# Reading a nanobody interface with a barstar domain protein

The starting design is a 124-residue nanobody (VHH) that lays its CDR3 loop across a strand and a helix of its target, a barstar (barnase inhibitor) domain-containing protein. Every structure and change in binding here is computed, not measured.

Target sequence: MINLAVRDDSGHAVARARAGVQWSAAFARLDPAEFPMLHALVPDGDAMFNGRQVPLLLAELDRLPAACEGDWVAEARELCDVVERGMHLYLWFLGD

Starting design: AVQLQASGGGFVQPGGSLRLSCAASGFTFSTASVGWFRQAPGKEREFVSYIRSSDGSTYYADSVKGRFTISRDNSKNTVYLQMNSLRAEDTATYYCAKVEVEIIKFTDKWFYYWGQGTQVTVSS

Backbone model:
């Protein structure tokens, strides 16, 4: 399970999703040219995206194949909005 | 369509009580967390109270703690704010808002879906 949170520069969480990414081989099969951020997710590592990357990540979410969809997608969009509305906030995908 | 309808405002004397309601429709109420915010003329909107959907935990701004009580009734898709011991400084337009994500640092900036406000006026 990959969990999602928005953290500030000090690492303090300001919001988090309730649903996590159920990582599967479908994510590994994402085309890196179309999904440069989501293709790079790993179940046992962390990924972090800043406010400049969020619009691109939202575009990737909009074209996400059904095999990668889940309850987490709607919450991820809300967390992206938190990052864009704040200052010095980062979207974290937190693996095990 | 997502709808939040705040109601129950009015005129009340200091020390009085009011109960606000936030009626919700157009989304799954049981998974939404709801917050109350208020804005007095010339001031920024400020956090009042929040109830988490997952465990029903409640949170209050220091200025209202002990006087206001938030609650929810999932059978009526409604969140309530019981306001007791009202003071002149509680005069404001009160708004309810929802999120699907869990909020940790309470600010109006993270809430995207807002109801129309209801006016509370506390005056002698």
């Amino acid at each position: 399970m990959i969990n999602l949170a928005v953290r500030d520069d000090s690492g303090h969480a300001v919001a988090r999703a309730r649903a996590g990414v159920q990582w599967s081989a479908a994510f590994a099969r994402l085309d890196p040219a179309e999904f440069p951020m989501l293709h790079a997710l790993v179940p046992d590592g962390d990924a972090m995206f800043n406010g400049r990357q969020v619009p691109l990540l939202l575009a990737e979410l909009d074209r996400l194949p059904a095999a990668c969809e889940g309850d987490w997608v709607a919450e991820a969009r809300e967390l992206c909005d938190v990052v864009e509305r704040g200052m010095h906030l980062y979207l974290w995908f937190l693996g095990d | 369509a997502v709808q939040l309808q705040a109601s129950g405002g009015g005129f009340v004397q200091p020390g009085g009580s009011l109960r606000l309601s936030c009626a919700a429709s157009g989304f799954t109420f049981s998974t939404a967390s709801v917050g109350w915010f208020r804005q007095a003329p010339g001031k920024e909107r400020e956090f009042v109270s929040y109830i988490r959907s997952s465990d029903g935990s409640t949170y209050y701004a220091d200025s209202v703690k002990g006087r206001f009580t938030i609650s929810r009734d999932n059978s009526k898709n409604t969140v309530y704010l019981q306001m007791n011991s009202l003071r002149a400084e509680d005069t404001a337009t009160y708004y309810c808002a929802k999120v699907e994500v869990e909020i940790i640092k309470f600010t109006d900036k993270w809430f995207y879906y807002w109801g129309q406000g209801t006016q509370v006026t506390v005056s002698s």

Residues are numbered sequentially along each chain, not by an antibody scheme.

In CDR3, E102, I104 and K105 pair their backbones with the target strand at R16 and V14. The binder's V101 and Y112 rest against the helix, while its W110 covers a largely nonpolar patch. The target's R18 meets the binder's T31 in CDR1, S53 in CDR2, and E100 and E102.

Each candidate is made from, and compared with, the best design so far, called the reference.

## 1. T31N/V101W/I104V

The binder's T31 has a backbone hydrogen bond with target R18, V101 sits against target E75, E78 and L79, and I104 lies along target A13 to R16. How does T31N/V101W/I104V look for binding?

Poor: predicted binding deteriorates. The candidate cannot be placed reliably. Tryptophan may be too large for the valine's site, but no substitution can be singled out.

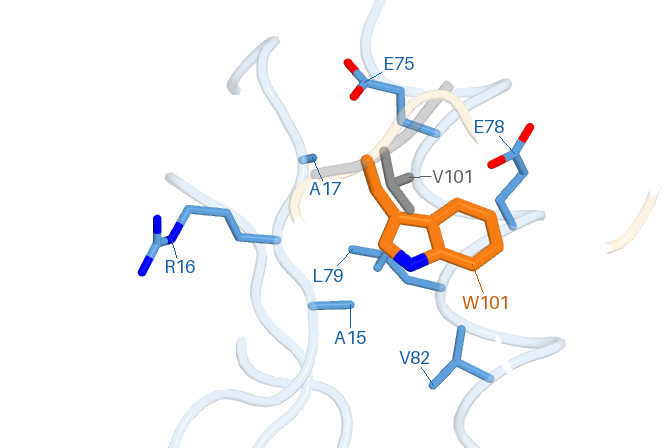
V101W laid onto the earlier pose near target E75, E78 and L79, with the old side chain gray, the new one orange and target residues blue. In every panel, a dashed line is a polar contact in that particular model; some don't hold up in repeat predictions, and the text doesn't count them.

## 2. Y112K

The binder's Y112 leans on target R85. Would Y112K be expected to raise or lower binding?

Raise it, most likely, and this candidate becomes the reference. Lysine keeps the R85 contact and adds a salt bridge to target D81, which plausibly explains the gain.

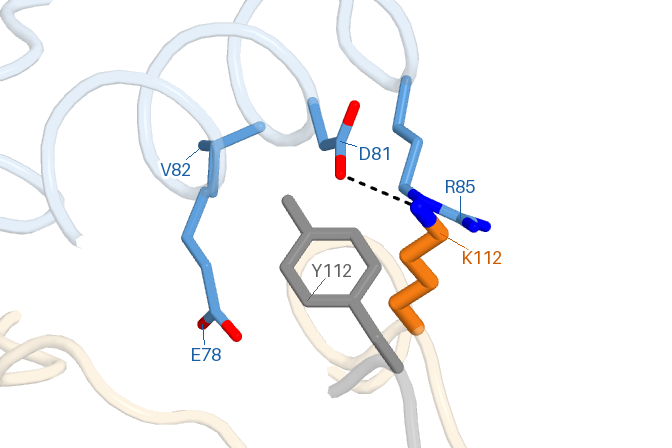
Y112K beside target D81 and R85.

## 3. T31V/S53N/K109S

The binder's T31 and S53 hydrogen-bond with target R18, while K109 only grazes target R85. Should T31V/S53N/K109S be considered a downgrade?

Yes, a large predicted downgrade. No dependable pose emerges. Disturbed bonding around R18 is one possible cause, though the three effects cannot be separated.

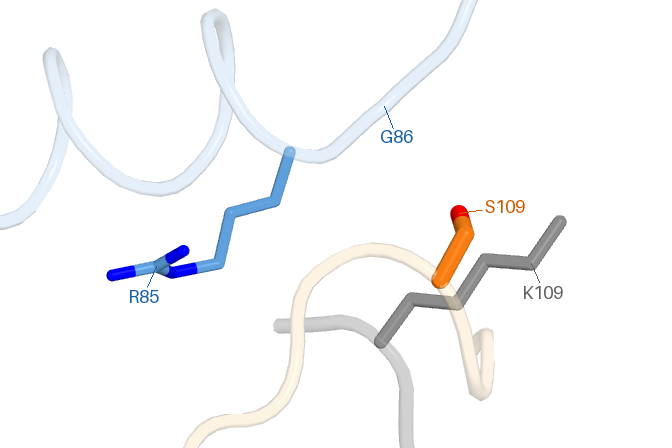
K109S near target R85 and G86.

## 4. T31E

The binder's T31 meets target R18 through a backbone hydrogen bond. True or false: T31E changes predicted binding very little.

True, so the reference stays. Glutamate could in principle pair with arginine, but here it hardly reaches R18 and the hydrogen bond disappears, apparently at little cost.

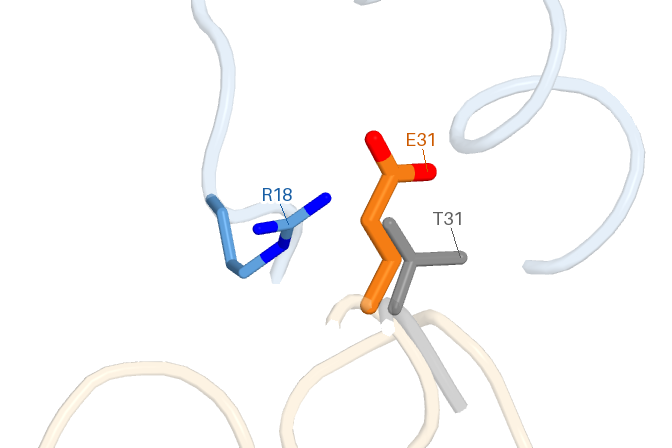
T31E beside target R18.

## 5. E100R

In the reference, the binder's E100 has backbone hydrogen bonds with target R18 and E78, and presses against E78 despite their like charges. True or false: E100R would cost some binding.

False; predicted binding is retained, and the reference stands. Arginine lies against target A74 and E78, and both it and the binder's V101 have backbone hydrogen bonds with E78. Relief of charge repulsion may be offset by the lost bond to R18.

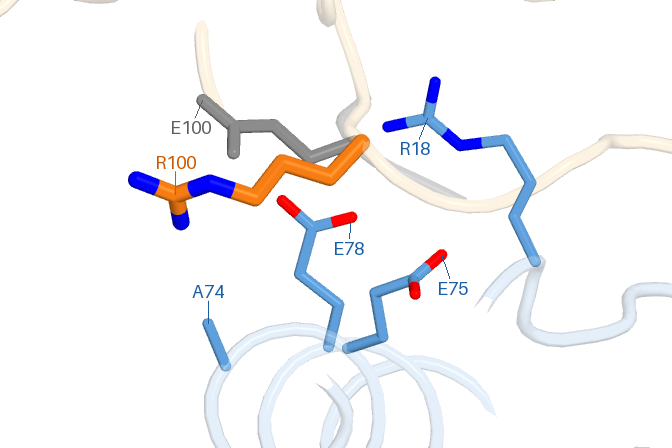
E100R among target R18, A74, E75 and E78.

## 6. I103F

The binder's I103 only brushes target V14 and A15. We need a binder at least as good as the reference: does I103F clear that bar?

No, it is predicted to fall far short. With no trustworthy pose, and so little contact beforehand, the cause is unclear. The ring may disturb the stretch of CDR3 that pairs with the target strand.

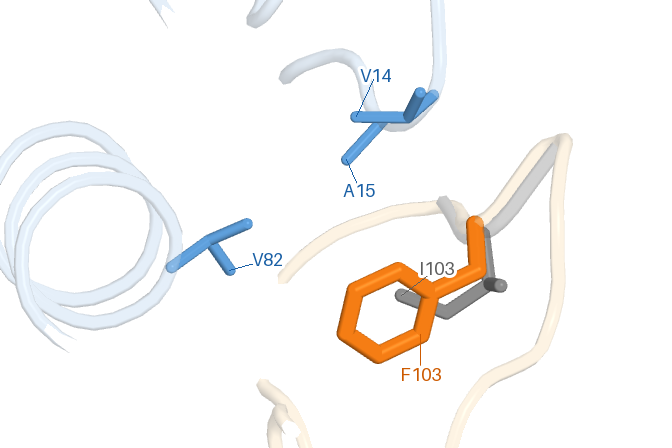
I103F near target V14, A15 and V82.

## 7. I103P

The same I103, in light contact with target V14 and A15, sits between two strand-pairing residues. How does I103P look for binding?

Very poor: predicted binding drops sharply, and the pose is uncertain. Proline restricts the backbone and lacks an amide hydrogen, so it probably disrupts the extended shape that pairing needs.

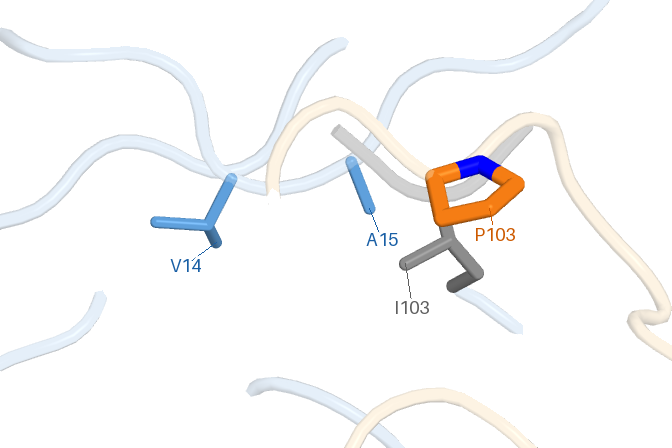
I103P near target V14 and A15.

## 8. I104Y

The binder's I104 lies along target A13 to R16 and pairs its backbone with V14. Would I104Y be expected to raise or lower binding?

Neither; binding likely stays level, and isoleucine is kept. Tyrosine preserves the pairing and covers V14 to R16. The binder's K105 loses its backbone bond to V14, while its W110 gains contact with target R85, perhaps in compensation.

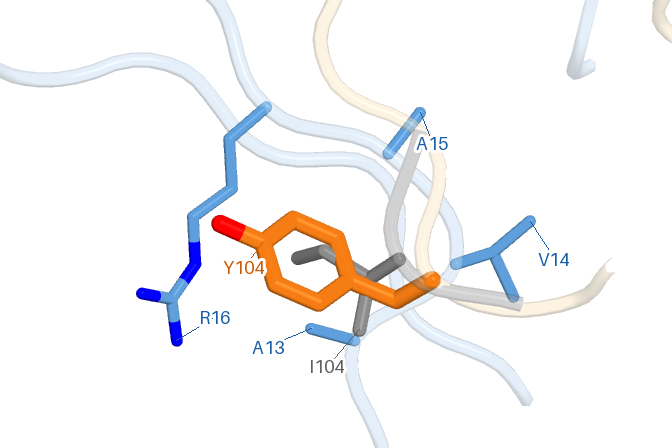
I104Y along target A13 to R16.

## 9. S53Y

The binder's S53 hydrogen-bonds to target R18. Should S53Y count as a downgrade from the reference?

No, it is essentially a lateral move in predicted binding, and is not carried forward. The ring rests against R18, so packing seems to stand in for the hydrogen bond.

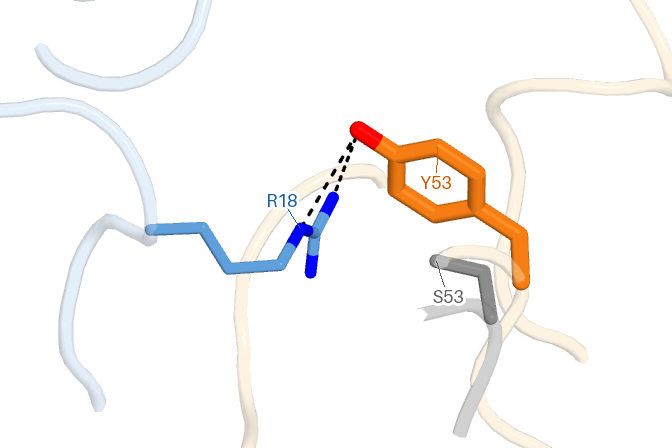
S53Y beside target R18.

## 10. I104S

The binder's I104 spreads a nonpolar side chain over target A13 to R16. True or false: I104S makes little difference to binding.

False; predicted binding deteriorates greatly, and no convincing pose is found. Since tyrosine is tolerated and serine is not, this position probably needs enough bulk to cover the strand.

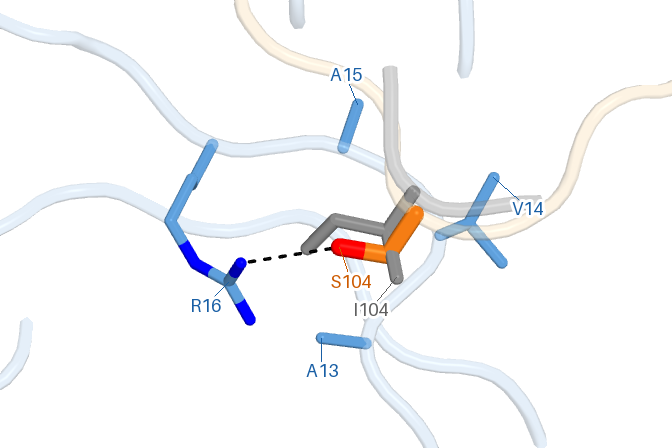
I104S along target A13 to R16.

## 11. S53E/E102D/I103F

The binder's S53 bonds to target R18, and I103 skims target V14 and A15. Its E102 touches R18 and holds target R16 by backbone pairing and a salt bridge. True or false: S53E/E102D/I103F would cost some binding.

True, and the predicted loss is large. The pose is too uncertain to read. I103F alone causes a large loss too, so this says little about the other substitutions.

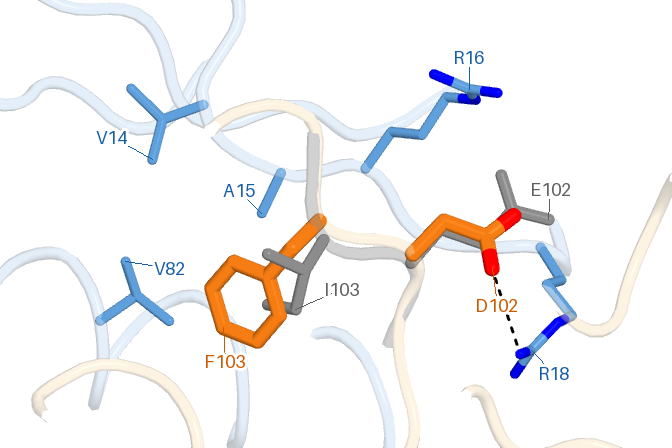
E102D/I103F near target V14, A15, R16 and R18.

## 12. E100L/I103L/K112S

The binder's E100 contacts target R18 and E78, I103 lightly meets target V14 and A15, and K112 bridges to target D81 while touching R85. Is E100L/I103L/K112S at least as good as the reference?

Yes, it is predicted to match the reference, though it does not replace it. L100 keeps the backbone bonds and settles against target A74 and E78, while the binder's V101 gains a backbone bond with E78. L103 remains peripheral, and S112 loses the salt bridge. A gain at 100 may cancel a loss at 112.

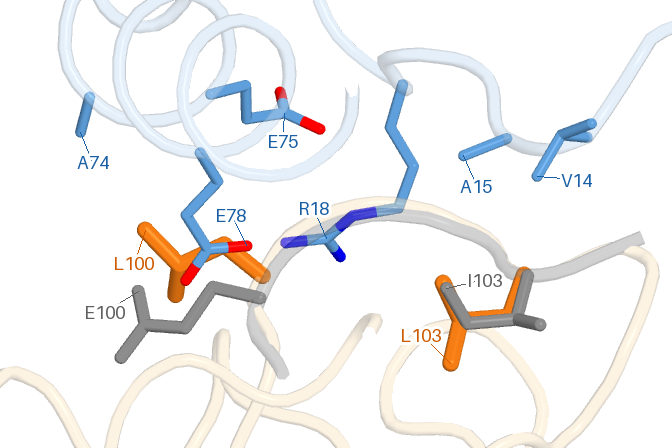
E100L/I103L with target V14, A15, A74 and E78.

## 13. W110F

The binder's W110 covers target V14, V82, G86 and L89. How does W110F look for binding?

Promising: predicted binding improves, making this the reference. Phenylalanine gives up G86 but keeps the three nonpolar side chains, and the binder's S54 gains contact with target R18. The smaller ring may fit more comfortably between strand and helix.

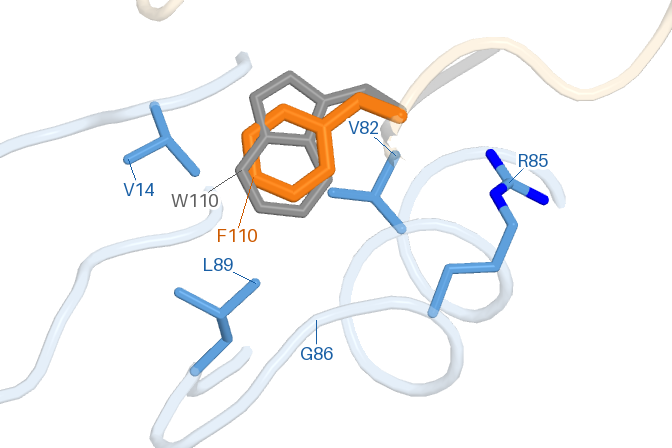
W110F against target V14, V82, G86 and L89.

## 14. T31E

With F110 in place, the binder's T31 still has its backbone hydrogen bond with target R18. Would T31E now be expected to raise or lower binding?

Neither, most likely, so threonine stays. This time the backbone bond survives, while the binder's E100 loses its packing against target E78. Again the added glutamate forms no salt bridge, which may be why it brings nothing.

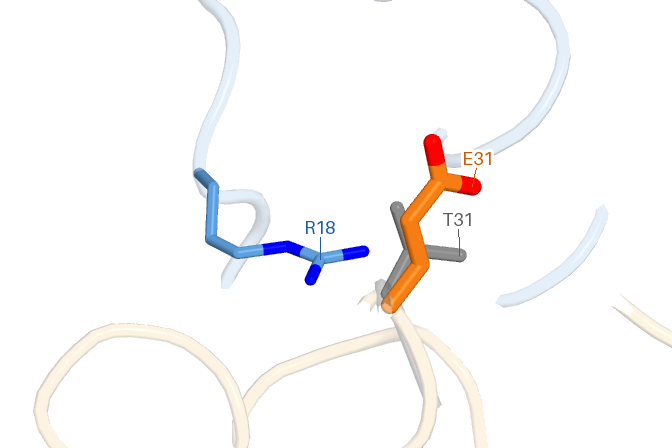
T31E next to target R18.

## 15. E102Y

The binder's E102 pairs its backbone with target R16 and lies against both R16 and R18. Should E102Y be considered a downgrade?

Yes, it is predicted to be a severe one. Tyrosine keeps the R16 contacts but leaves R18, as does the binder's S54, and its E100 no longer rests on target E78. An acidic side chain probably suits these two arginines, although E102's salt bridge appears in the starting model and not in this reference.

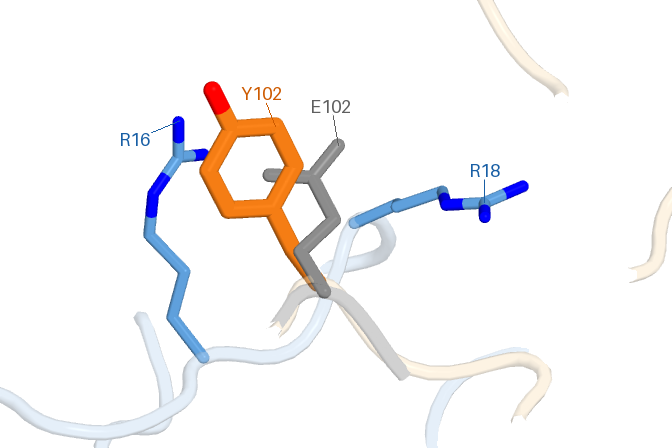
E102Y beside target R16 and R18.

## 16. V99E/E100P/K112P

The binder's V99 just reaches target E78, E100 contacts target R18 and E78, and K112 bridges to target D81 while touching R85. True or false: V99E/E100P/K112P leaves binding much as it is.

False; predicted binding falls steeply. E99 brings a negative charge near E78, P100 keeps the earlier contacts, and P112 retains only R85. Repulsion, the missing salt bridge and two stiff prolines could all contribute.

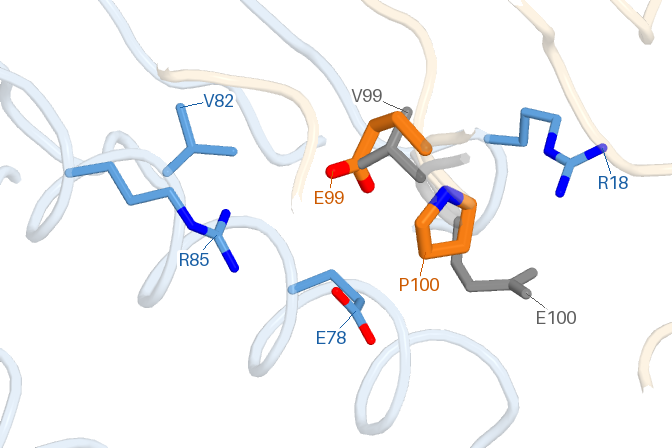
V99E/E100P near target R18, E78, V82 and R85.

## 17. S54D/E100L/F110Y

The binder's S54 touches target R18, E100 contacts target R18 and E78, and F110 covers target V14, V82 and L89. True or false: S54D/E100L/F110Y would give up some binding.

False; it is predicted to gain binding and becomes the reference. D54 and Y110 keep their predecessors' contacts. L100 leaves R18 but adds target A74, and both it and the binder's V101 gain backbone bonds with E78. Removing an acid beside E78 and adding one near R18 may both help, but neither is tested alone.

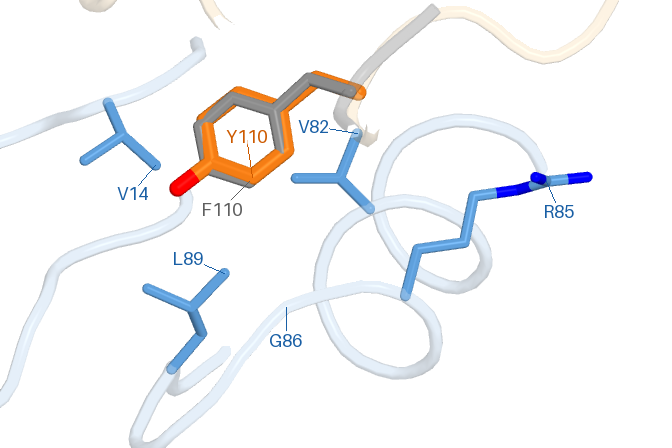
F110Y against target V14, V82 and L89.

## 18. K109S

The binder's K109 makes only glancing contact with target R85. Does K109S meet the bar set by the reference?

Yes, it matches it in predicted binding, and the reference is unchanged. Serine gains a backbone hydrogen bond with R85, without evident benefit. This suggests that candidate 3 owes its loss to T31V, S53N or the combination of substitutions.

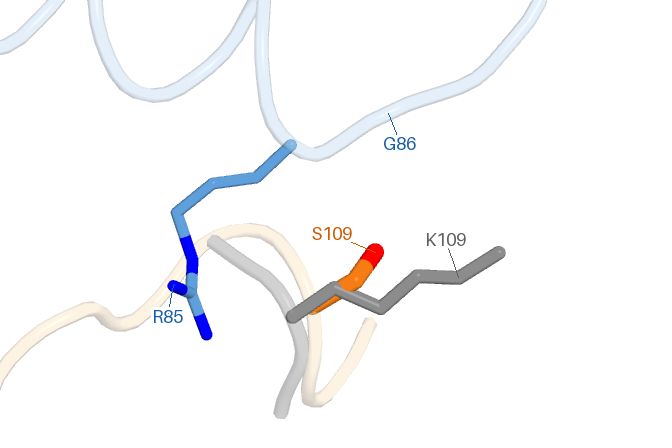
K109S beside target R85 and G86.

## The resulting design

The best design is candidate 17, which carries S54D/E100L/W110Y/Y112K relative to the start. It is predicted to bind far better than the starting design, and its interface is modelled with confidence.

Its sequence: AVQLQASGGGFVQPGGSLRLSCAASGFTFSTASVGWFRQAPGKEREFVSYIRSDDGSTYYADSVKGRFTISRDNSKNTVYLQMNSLRAEDTATYYCAKVLVEIIKFTDKYFKYWGQGTQVTVSS

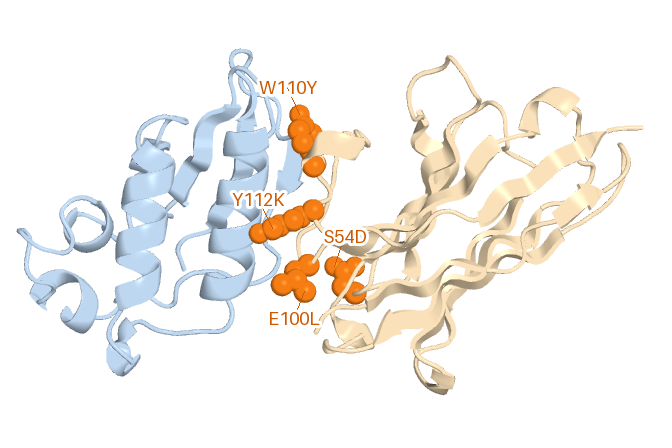
The whole final complex, with the target pale blue, the binder pale orange and the side chains that differ from the start as orange spheres.

## What this target wants from a binder

The predictions favor an extended CDR3 whose residues 102, 104 and 105 pair with the target strand. They prefer glutamate at 102, beside target R16 and R18, and a substantial side chain such as isoleucine or tyrosine at 104. Binder position 103 touches little, yet appears to need an aliphatic residue such as isoleucine or leucine.

Along the helix, the favored binder has lysine at 112 to pair with target D81, and a single aromatic ring at 110 over target V14, V82 and L89. It keeps valine at 101 and has leucine at 100, both against target E78, though the evidence for those two choices comes from combined substitutions. Around target R18 there is some latitude, with the binder's T31E and S53Y each tolerated.

The predictions argue against phenylalanine or proline at binder position 103, serine at 104 and tyrosine at 102. Less certainly, since these occur only in combinations, they disfavor an acid at 99, tryptophan at 101, prolines at 100 and 112, and T31V together with S53N.